Designing a minibinder against a UreE N-terminal domain

How can a small protein cover exposed hydrophobic side chains while also satisfying the charged and polar groups beside them? That is the problem posed by this site on a UreE urease accessory N-terminal domain-containing protein from an unclassified Cenarchaeum. None of these binders has been made or assayed: the structures and the effects on binding are all computed.

Target sequence: MYDVIRLDTILDDTTNTKNLDVISLDRVQMQKSRIRHQSKKGYDMGIDLPVGMTLYNGIILQGDGHIVTIQQMPELVCVIQMPRNVAPSTLVLLGHILGNLHRPIDIQNNQILLPIQDVSEEATFRRILNRLDIDDIAVEMRVFVPHNNANVSGHA

Starting binder, 67 residues: MEILREEEFPKLNIRVKVYREGDRIYFVMENPGGEEKPAREIAADDPELEKYIERFFELARKAAERQ

Here is the predicted structure of the unmutated complex.
């Protein structure tokens, strides 16, 4: 008999989350519908989502008398602020360069965001973008969710 | 394996580590389940190594402050 707690029910966001147990997952794990993971309180848990449901940061799950919230781990993210007067040709070239990296991107509010794998890449991206006259670049540790239309399925 | 720096960030529910294994330095974030994420490596003889270590923990501290 497994000593694994099964979480198979999604609760709505009006549930009181104060003092709830937590399962922290990275972005790749958040894409899985079935995953086994230890909770912050030390319980061995199995997430088993209903068909058609996906995990997201802050989702609340229930099962076997337990309620947990799922927290997505932060990661290193490069935040590129596009200049107001950027030429269309510069945008095309930038998109081509970023596309060759085969990394997910998010696009919002005149910003392009992408995960970087280590801190040394900050300088690399600054050099690349400075050649395009883009110098407003920051690195943050934050939760990253890819843009829906930029997500390339089948890559792992 | 030699741990060079390690710090808990309770507000982020992670432990941040930098460790050496052979001629490579690994920058890692761990969750409470103890699962080690795939790590990107930097050469141990990189002249910018100490700067990268300080930057990594600076970014973690800033993220924790935003919580």
């Amino acid at each position: 008999m497994y000593d694994v707690i099964r979480l198979d029910t999604i609760l709505d966001d009006t549930t009181n989350t104060k003092n709830l147990d937590v399962i922290s997952l990275d972005r790749v794990q958040m894409q899985k519908s079935r995953i086994r993971h230890q909770s912050k309180k030390g319980y061995d848990m199995g997430i088993d989502l209903p068909v058609g449901m996906t995990l997201y940061n802050g989702i609340i799950l229930q099962g076997d008398g337990h309620i947990v919230t799922i927290q997505q781990m932060p990661e290193l993210v490069c935040v590129i602020q596009m200049p107001r007067n950027v030429a269309p040709s510069t945008l095309v070239l930038l998109g081509h360069i970023l596309g060759n990296l085969h990394r997910p991107i998010d696009i919002q509010n005149n910003q392009i965001l992408l995960p970087i794998q280590d801190v040394s890449e900050e300088a690399t991206f600054r050099r690349i973008l400075n050649r395009l006259d883009i110098d407003d670049i920051a690195v943050e540790m934050r939760v990253f969710v890819p843009h829906n239309n930029a997500n390339v399925s089948g890559h792992a | 394996m030699e741990i060079l720096r390690e710090e808990e960030f309770p507000k982020l529910n992670i432990r941040v580590k930098v460790y050496r294994e052979g001629d490579r330095i690994y920058f890692v974030m761990e969750n409470p389940g103890g699962e080690e994420k795939p790590a990107r490596e930097i050469a141990a003889d990189d002249p910018e190594l100490e700067k990268y270590i300080e930057r990594f923990f600076e970014l973690a501290r800033k993220a924790a402050e935003r919580q």

At the start, the binder's helix lies against target L76, V119, V139 and M141, while its strands reach target S24, D26, P74 and D118. Substitutions always refer to the binder, and each variant is built on the running best and compared with it.

1. Q: What does K37R do on the binder's fourth strand? A: It is predicted to be tolerated, with little change. Lysine rests against target D26, and arginine keeps that contact and adds a salt bridge. An exposed ion pair may gain little over contact with water. The starting design remains the running best.

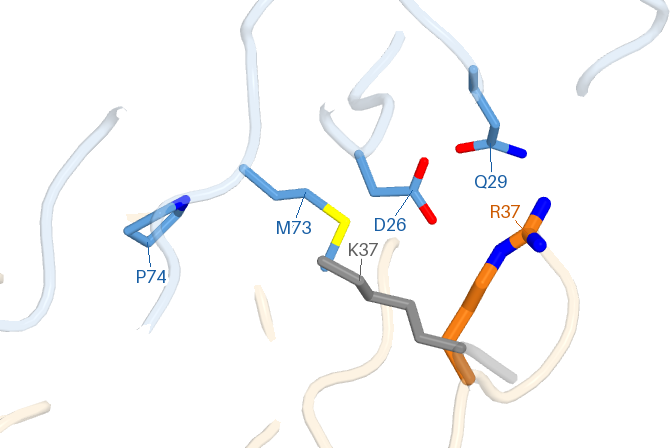
K37R near target D26, Q29, M73 and P74, with the old side chain gray, the new one orange and target residues blue. These views use one predicted model apiece and draw its polar contacts as dashes; the description keeps to bonds found in a majority of the models.

2. Q: How does I42V + A63V fare? A: This variant is a far poorer predicted binder and is dropped. Strand position 42 only grazes the target with either residue. In the helix, V63 keeps alanine's contact with target M141 and reaches target P74, which binder I14 stops touching. Branched valine may crowd this spot and suits helices less well, though neither substitution is tested alone.

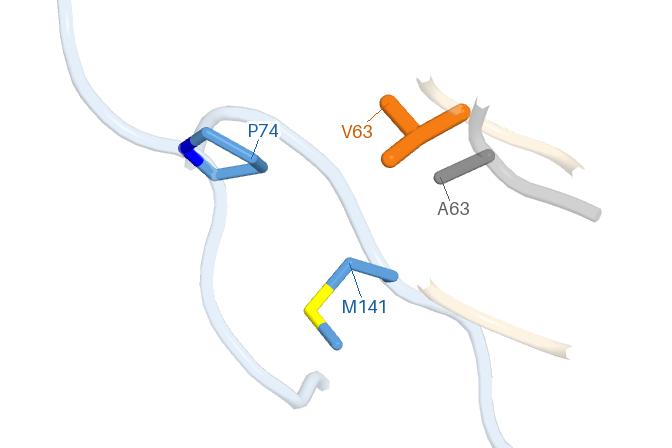
A63V beside target P74 and M141.

3. Q: What follows from E30Y + L59V? A: The pair underperforms badly in silico and is discarded. Strand position 30 stays marginal to target M73. In the helix, V59 retains leucine's contacts with target V139 and M141 and adds E140, but binder F56 loses target M141 and binder M29 loses target P74. The shorter side chain may unsettle the surrounding packing.

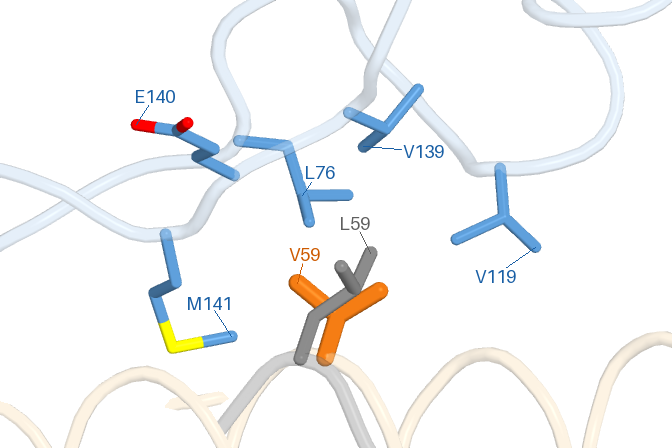
L59V among target L76, V119, V139, E140 and M141.

4. Q: What about V16L + I42K, both on strands? A: This is a better predicted binder and becomes the running best. L16 just brushes target M141, where valine had no steady contact. Isoleucine at 42 hardly engaged the target, whereas lysine forms a salt bridge with target D118 and a hydrogen bond to S120. That polar match is the likelier explanation, although L16 may contribute.

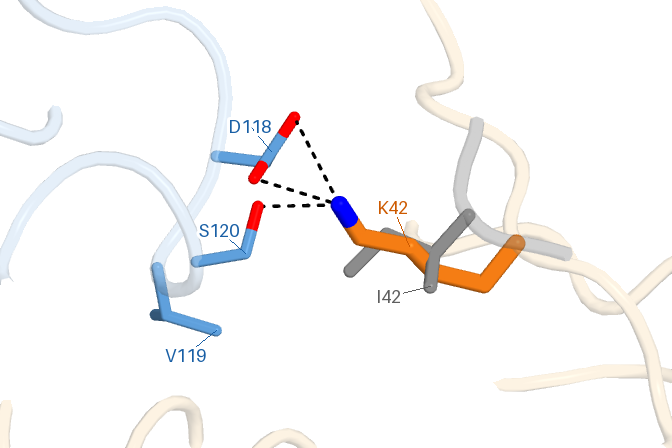
I42K beside target D118, V119 and S120.

5. Q: How does K11S affect the design? A: Predicted binding is essentially unchanged, so K11 stays. Lysine and serine both only skim target Q71, suggesting that this loop position contributes little.

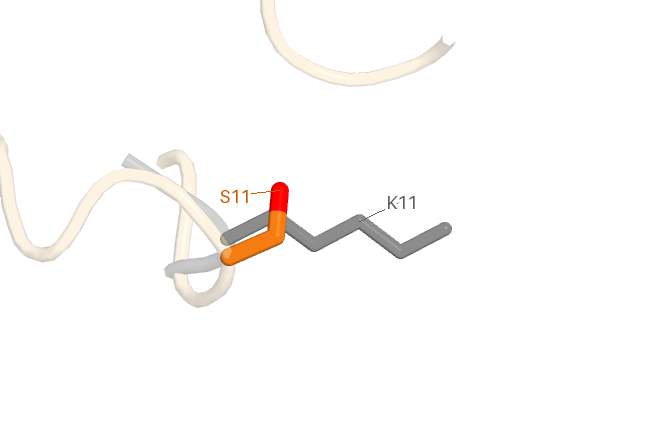
K11S, with no target residue close enough to be drawn.

6. Q: What is the effect of P32V + R66F? A: It is predicted to weaken binding and is not kept. In the loop, proline leans on target S24, while valine leans on target K40. In the helix, R66 hydrogen-bonds to the backbone of target M141; phenylalanine has no side-chain donor and finds no steady contact. The lost bond or a looser loop could be responsible.

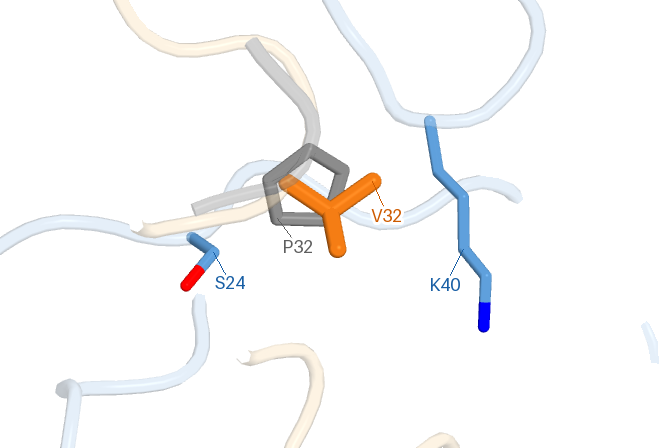
P32V near target S24 and K40.

7. Q: How does the helix respond to F56D + L59A? A: The pair is predicted to be very damaging and is dropped. Binder F56 sits against target V119 and M141, and binder L59 against target V139 and M141. Their replacements hardly reach the target. Removing this much nonpolar surface, while placing a carboxylate by a hydrophobic patch, probably explains the loss.

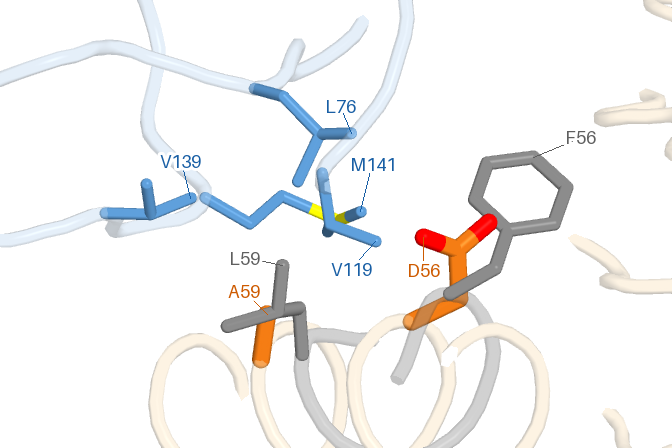
F56D + L59A facing target L76, V119, V139 and M141.

8. Q: What comes of L59Y + R66P? A: The variant underperforms in silico and is set aside. Tyrosine keeps leucine's partners, adds target L76 and hydrogen-bonds to target E122, but binder F56 and M29 lose target M141 and P74, respectively. Proline gives up the bond from binder R66 to the target backbone and may distort the end of the helix. Either substitution could account for the result.

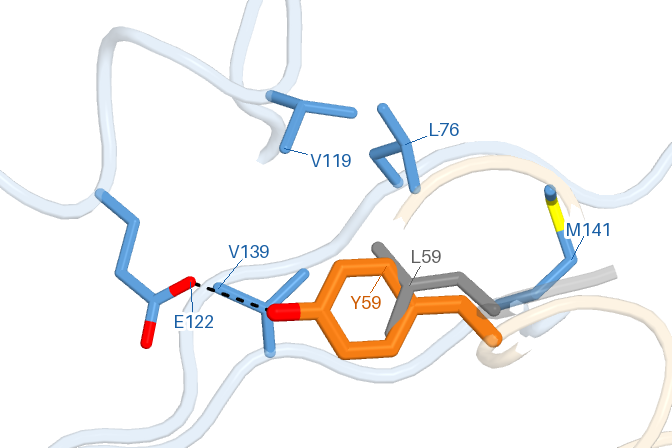
L59Y among target L76, V119, E122, V139 and M141.

9. Q: What happens with Y52F in the helix? A: It is predicted to be neutral, and Y52 is retained. Both rings lie against target V119 and S120, so the hydroxyl appears dispensable.

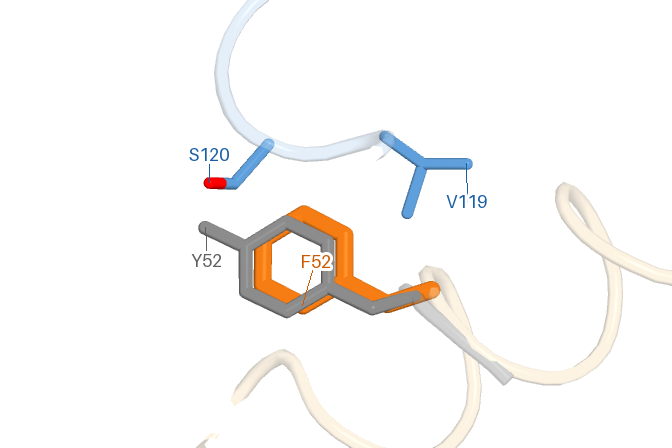
Y52F against target V119 and S120.

10. Q: How does R40F perform on the fourth strand? A: It is predicted to strengthen binding and joins the running best. Arginine contacts target Q117 and D118 and hydrogen-bonds to the Q117 backbone. Phenylalanine gives up that bond, keeps both contacts and adds target V119. The ring plausibly extends the hydrophobic interface, while binder K42 is already available to pair with target D118.

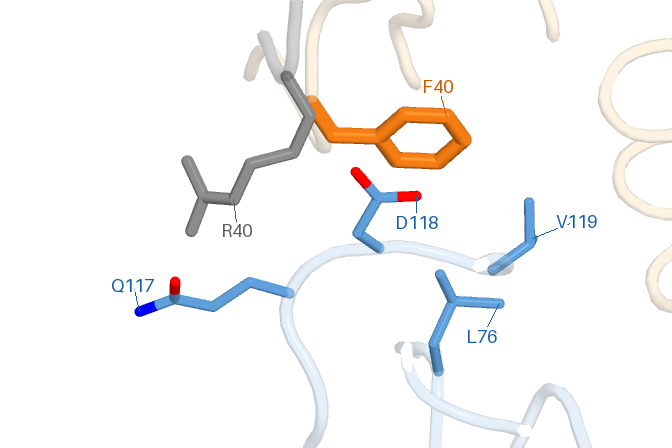
R40F near target L76, Q117, D118 and V119.

11. Q: What does L59M do? A: It yields a poorer predicted binder, so leucine stays. Methionine keeps target V139 and gains L76 and V119, but loses M141. This single substitution suggests that shape matters here as well as hydrophobicity, in keeping with the paired variants that put valine, alanine or tyrosine at 59.

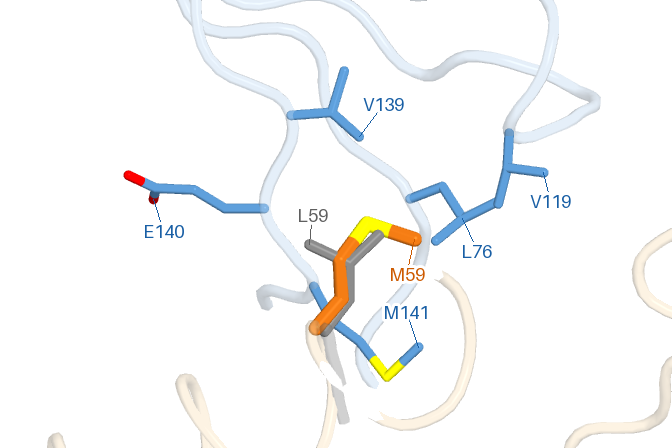
L59M among target L76, V119, V139, E140 and M141.

12. Q: What is the effect of P38K on the fourth strand? A: It is predicted to weaken binding greatly and is rejected. Proline has no steady target contact, and the lysine variant cannot be placed reliably on the target, so contacts do not explain the result. Proline may help hold the strand's shape.

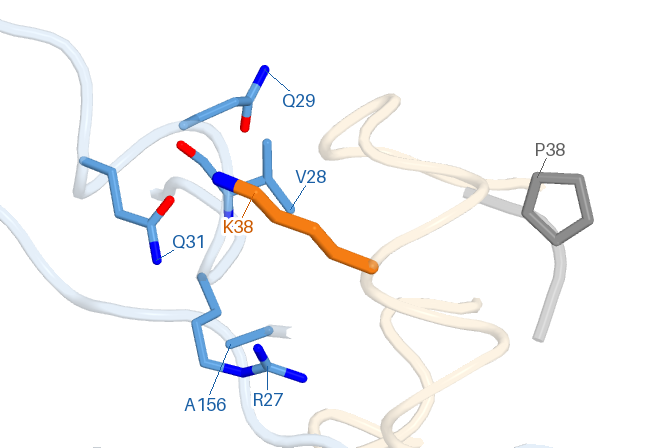
P38K laid onto the earlier design's pose, near target R27, V28, Q29, Q31 and A156.

13. Q: How does N31D + K37H fare on neighboring strands? A: It outperforms the running best in silico and replaces it. Binder D31 trades asparagine's hydrogen bond to the target S24 backbone for one to target H37, and still touches target M73. The binder's new H37 exchanges lysine's salt bridge with target D26 for a hydrogen bond, and rests on target D26 and M73. Binder E35 also gains contact with target H37. The polar groups may fit better together, but neither substitution can be credited alone.

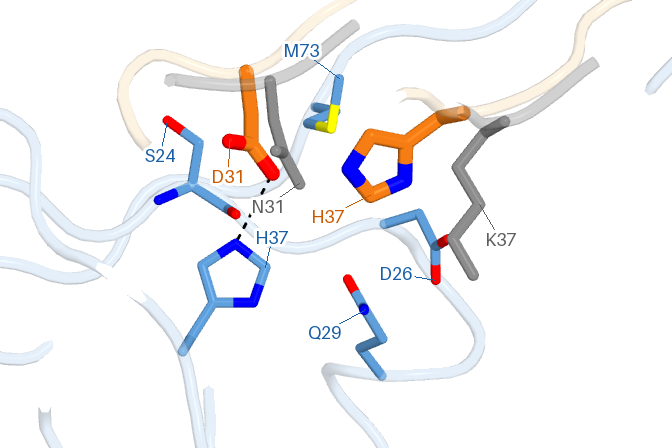
N31D + K37H near target S24, D26, Q29, H37 and M73.

14. Q: What results from F40L + A63S? A: The combination is predicted to be damaging and is not carried forward. Binder F40 now covers target L76, D118 and V119, which leucine only grazes, and binder K42 loses its bond to target S120. S63 keeps alanine's contact with target M141 and adds a hydrogen bond to its backbone. Any benefit from that bond seems outweighed, perhaps by the loss of the ring.

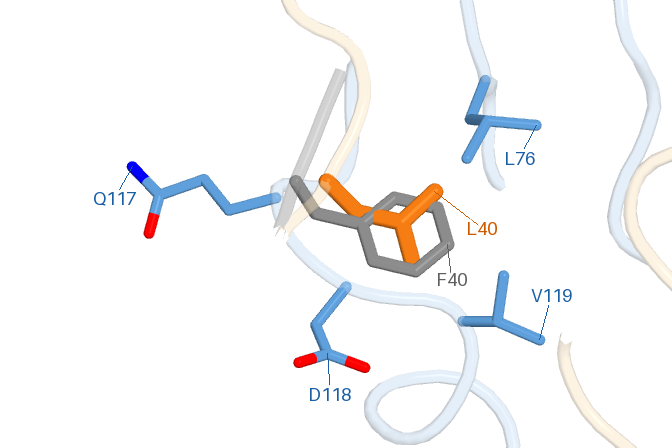
F40L near target L76, Q117, D118 and V119.

15. Q: What does K42I + R55A do? A: It underperforms in silico, so both basic residues stay. Isoleucine loses lysine's links to target D118 and S120. Alanine loses the helix arginine's salt bridge with target E122 and its contact with V119. Binder F40 and Y52 each lose a contact too. Leaving these target acids unpaired is a likely cost, though the two effects are not separated.

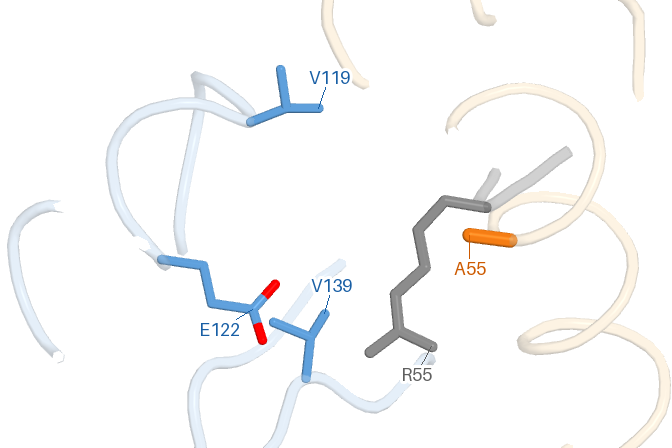
R55A near target V119, E122 and V139.

16. Q: How does E35Y perform on the fourth strand? A: It is about as good a predicted binder, and E35 is kept. Glutamate hydrogen-bonds to target Q29 and touches target H37. Tyrosine loses the bond but lies against target H37 and Q38, apparently an even trade.

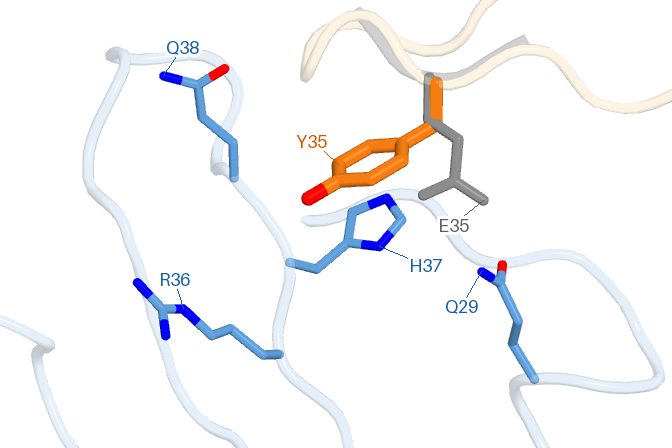
E35Y near target Q29, R36, H37 and Q38.

The overall best carries V16L + N31D + K37H + R40F + I42K. It is a far better predicted binder than the start, and its interface is modelled with confidence.

Final binder: MEILREEEFPKLNIRLKVYREGDRIYFVMEDPGGEEHPAFEKAADDPELEKYIERFFELARKAAERQ

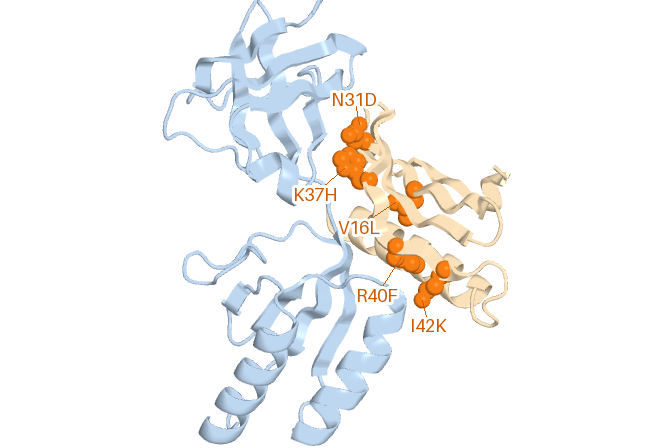
The final complex, with the target pale blue, the binder pale orange and the side chains that differ from the start as orange spheres.

The predictions favor closely fitted nonpolar side chains over target L76, V119, V139 and M141. The binder supplies these with aromatic rings at 40, 52 and 56, leucine at 59, and small alanines at 60 and 63, while its I14 and M29 cover target P74.

Around that patch, they favor matched polar groups: binder K42 for target D118 and S120, binder R55 for target E122, binder R66 for the target M141 backbone, and binder D31 and H37 for target H37 and D26, respectively. Much of this evidence comes from paired substitutions. Binder positions 11 and 35 accept the alternatives tried.

The predictions argue against replacing binder L59, putting lysine in place of binder P38, or shrinking the hydrophobic side chains and bringing charge among them. An added hydrogen bond or salt bridge does not by itself ensure better predicted binding.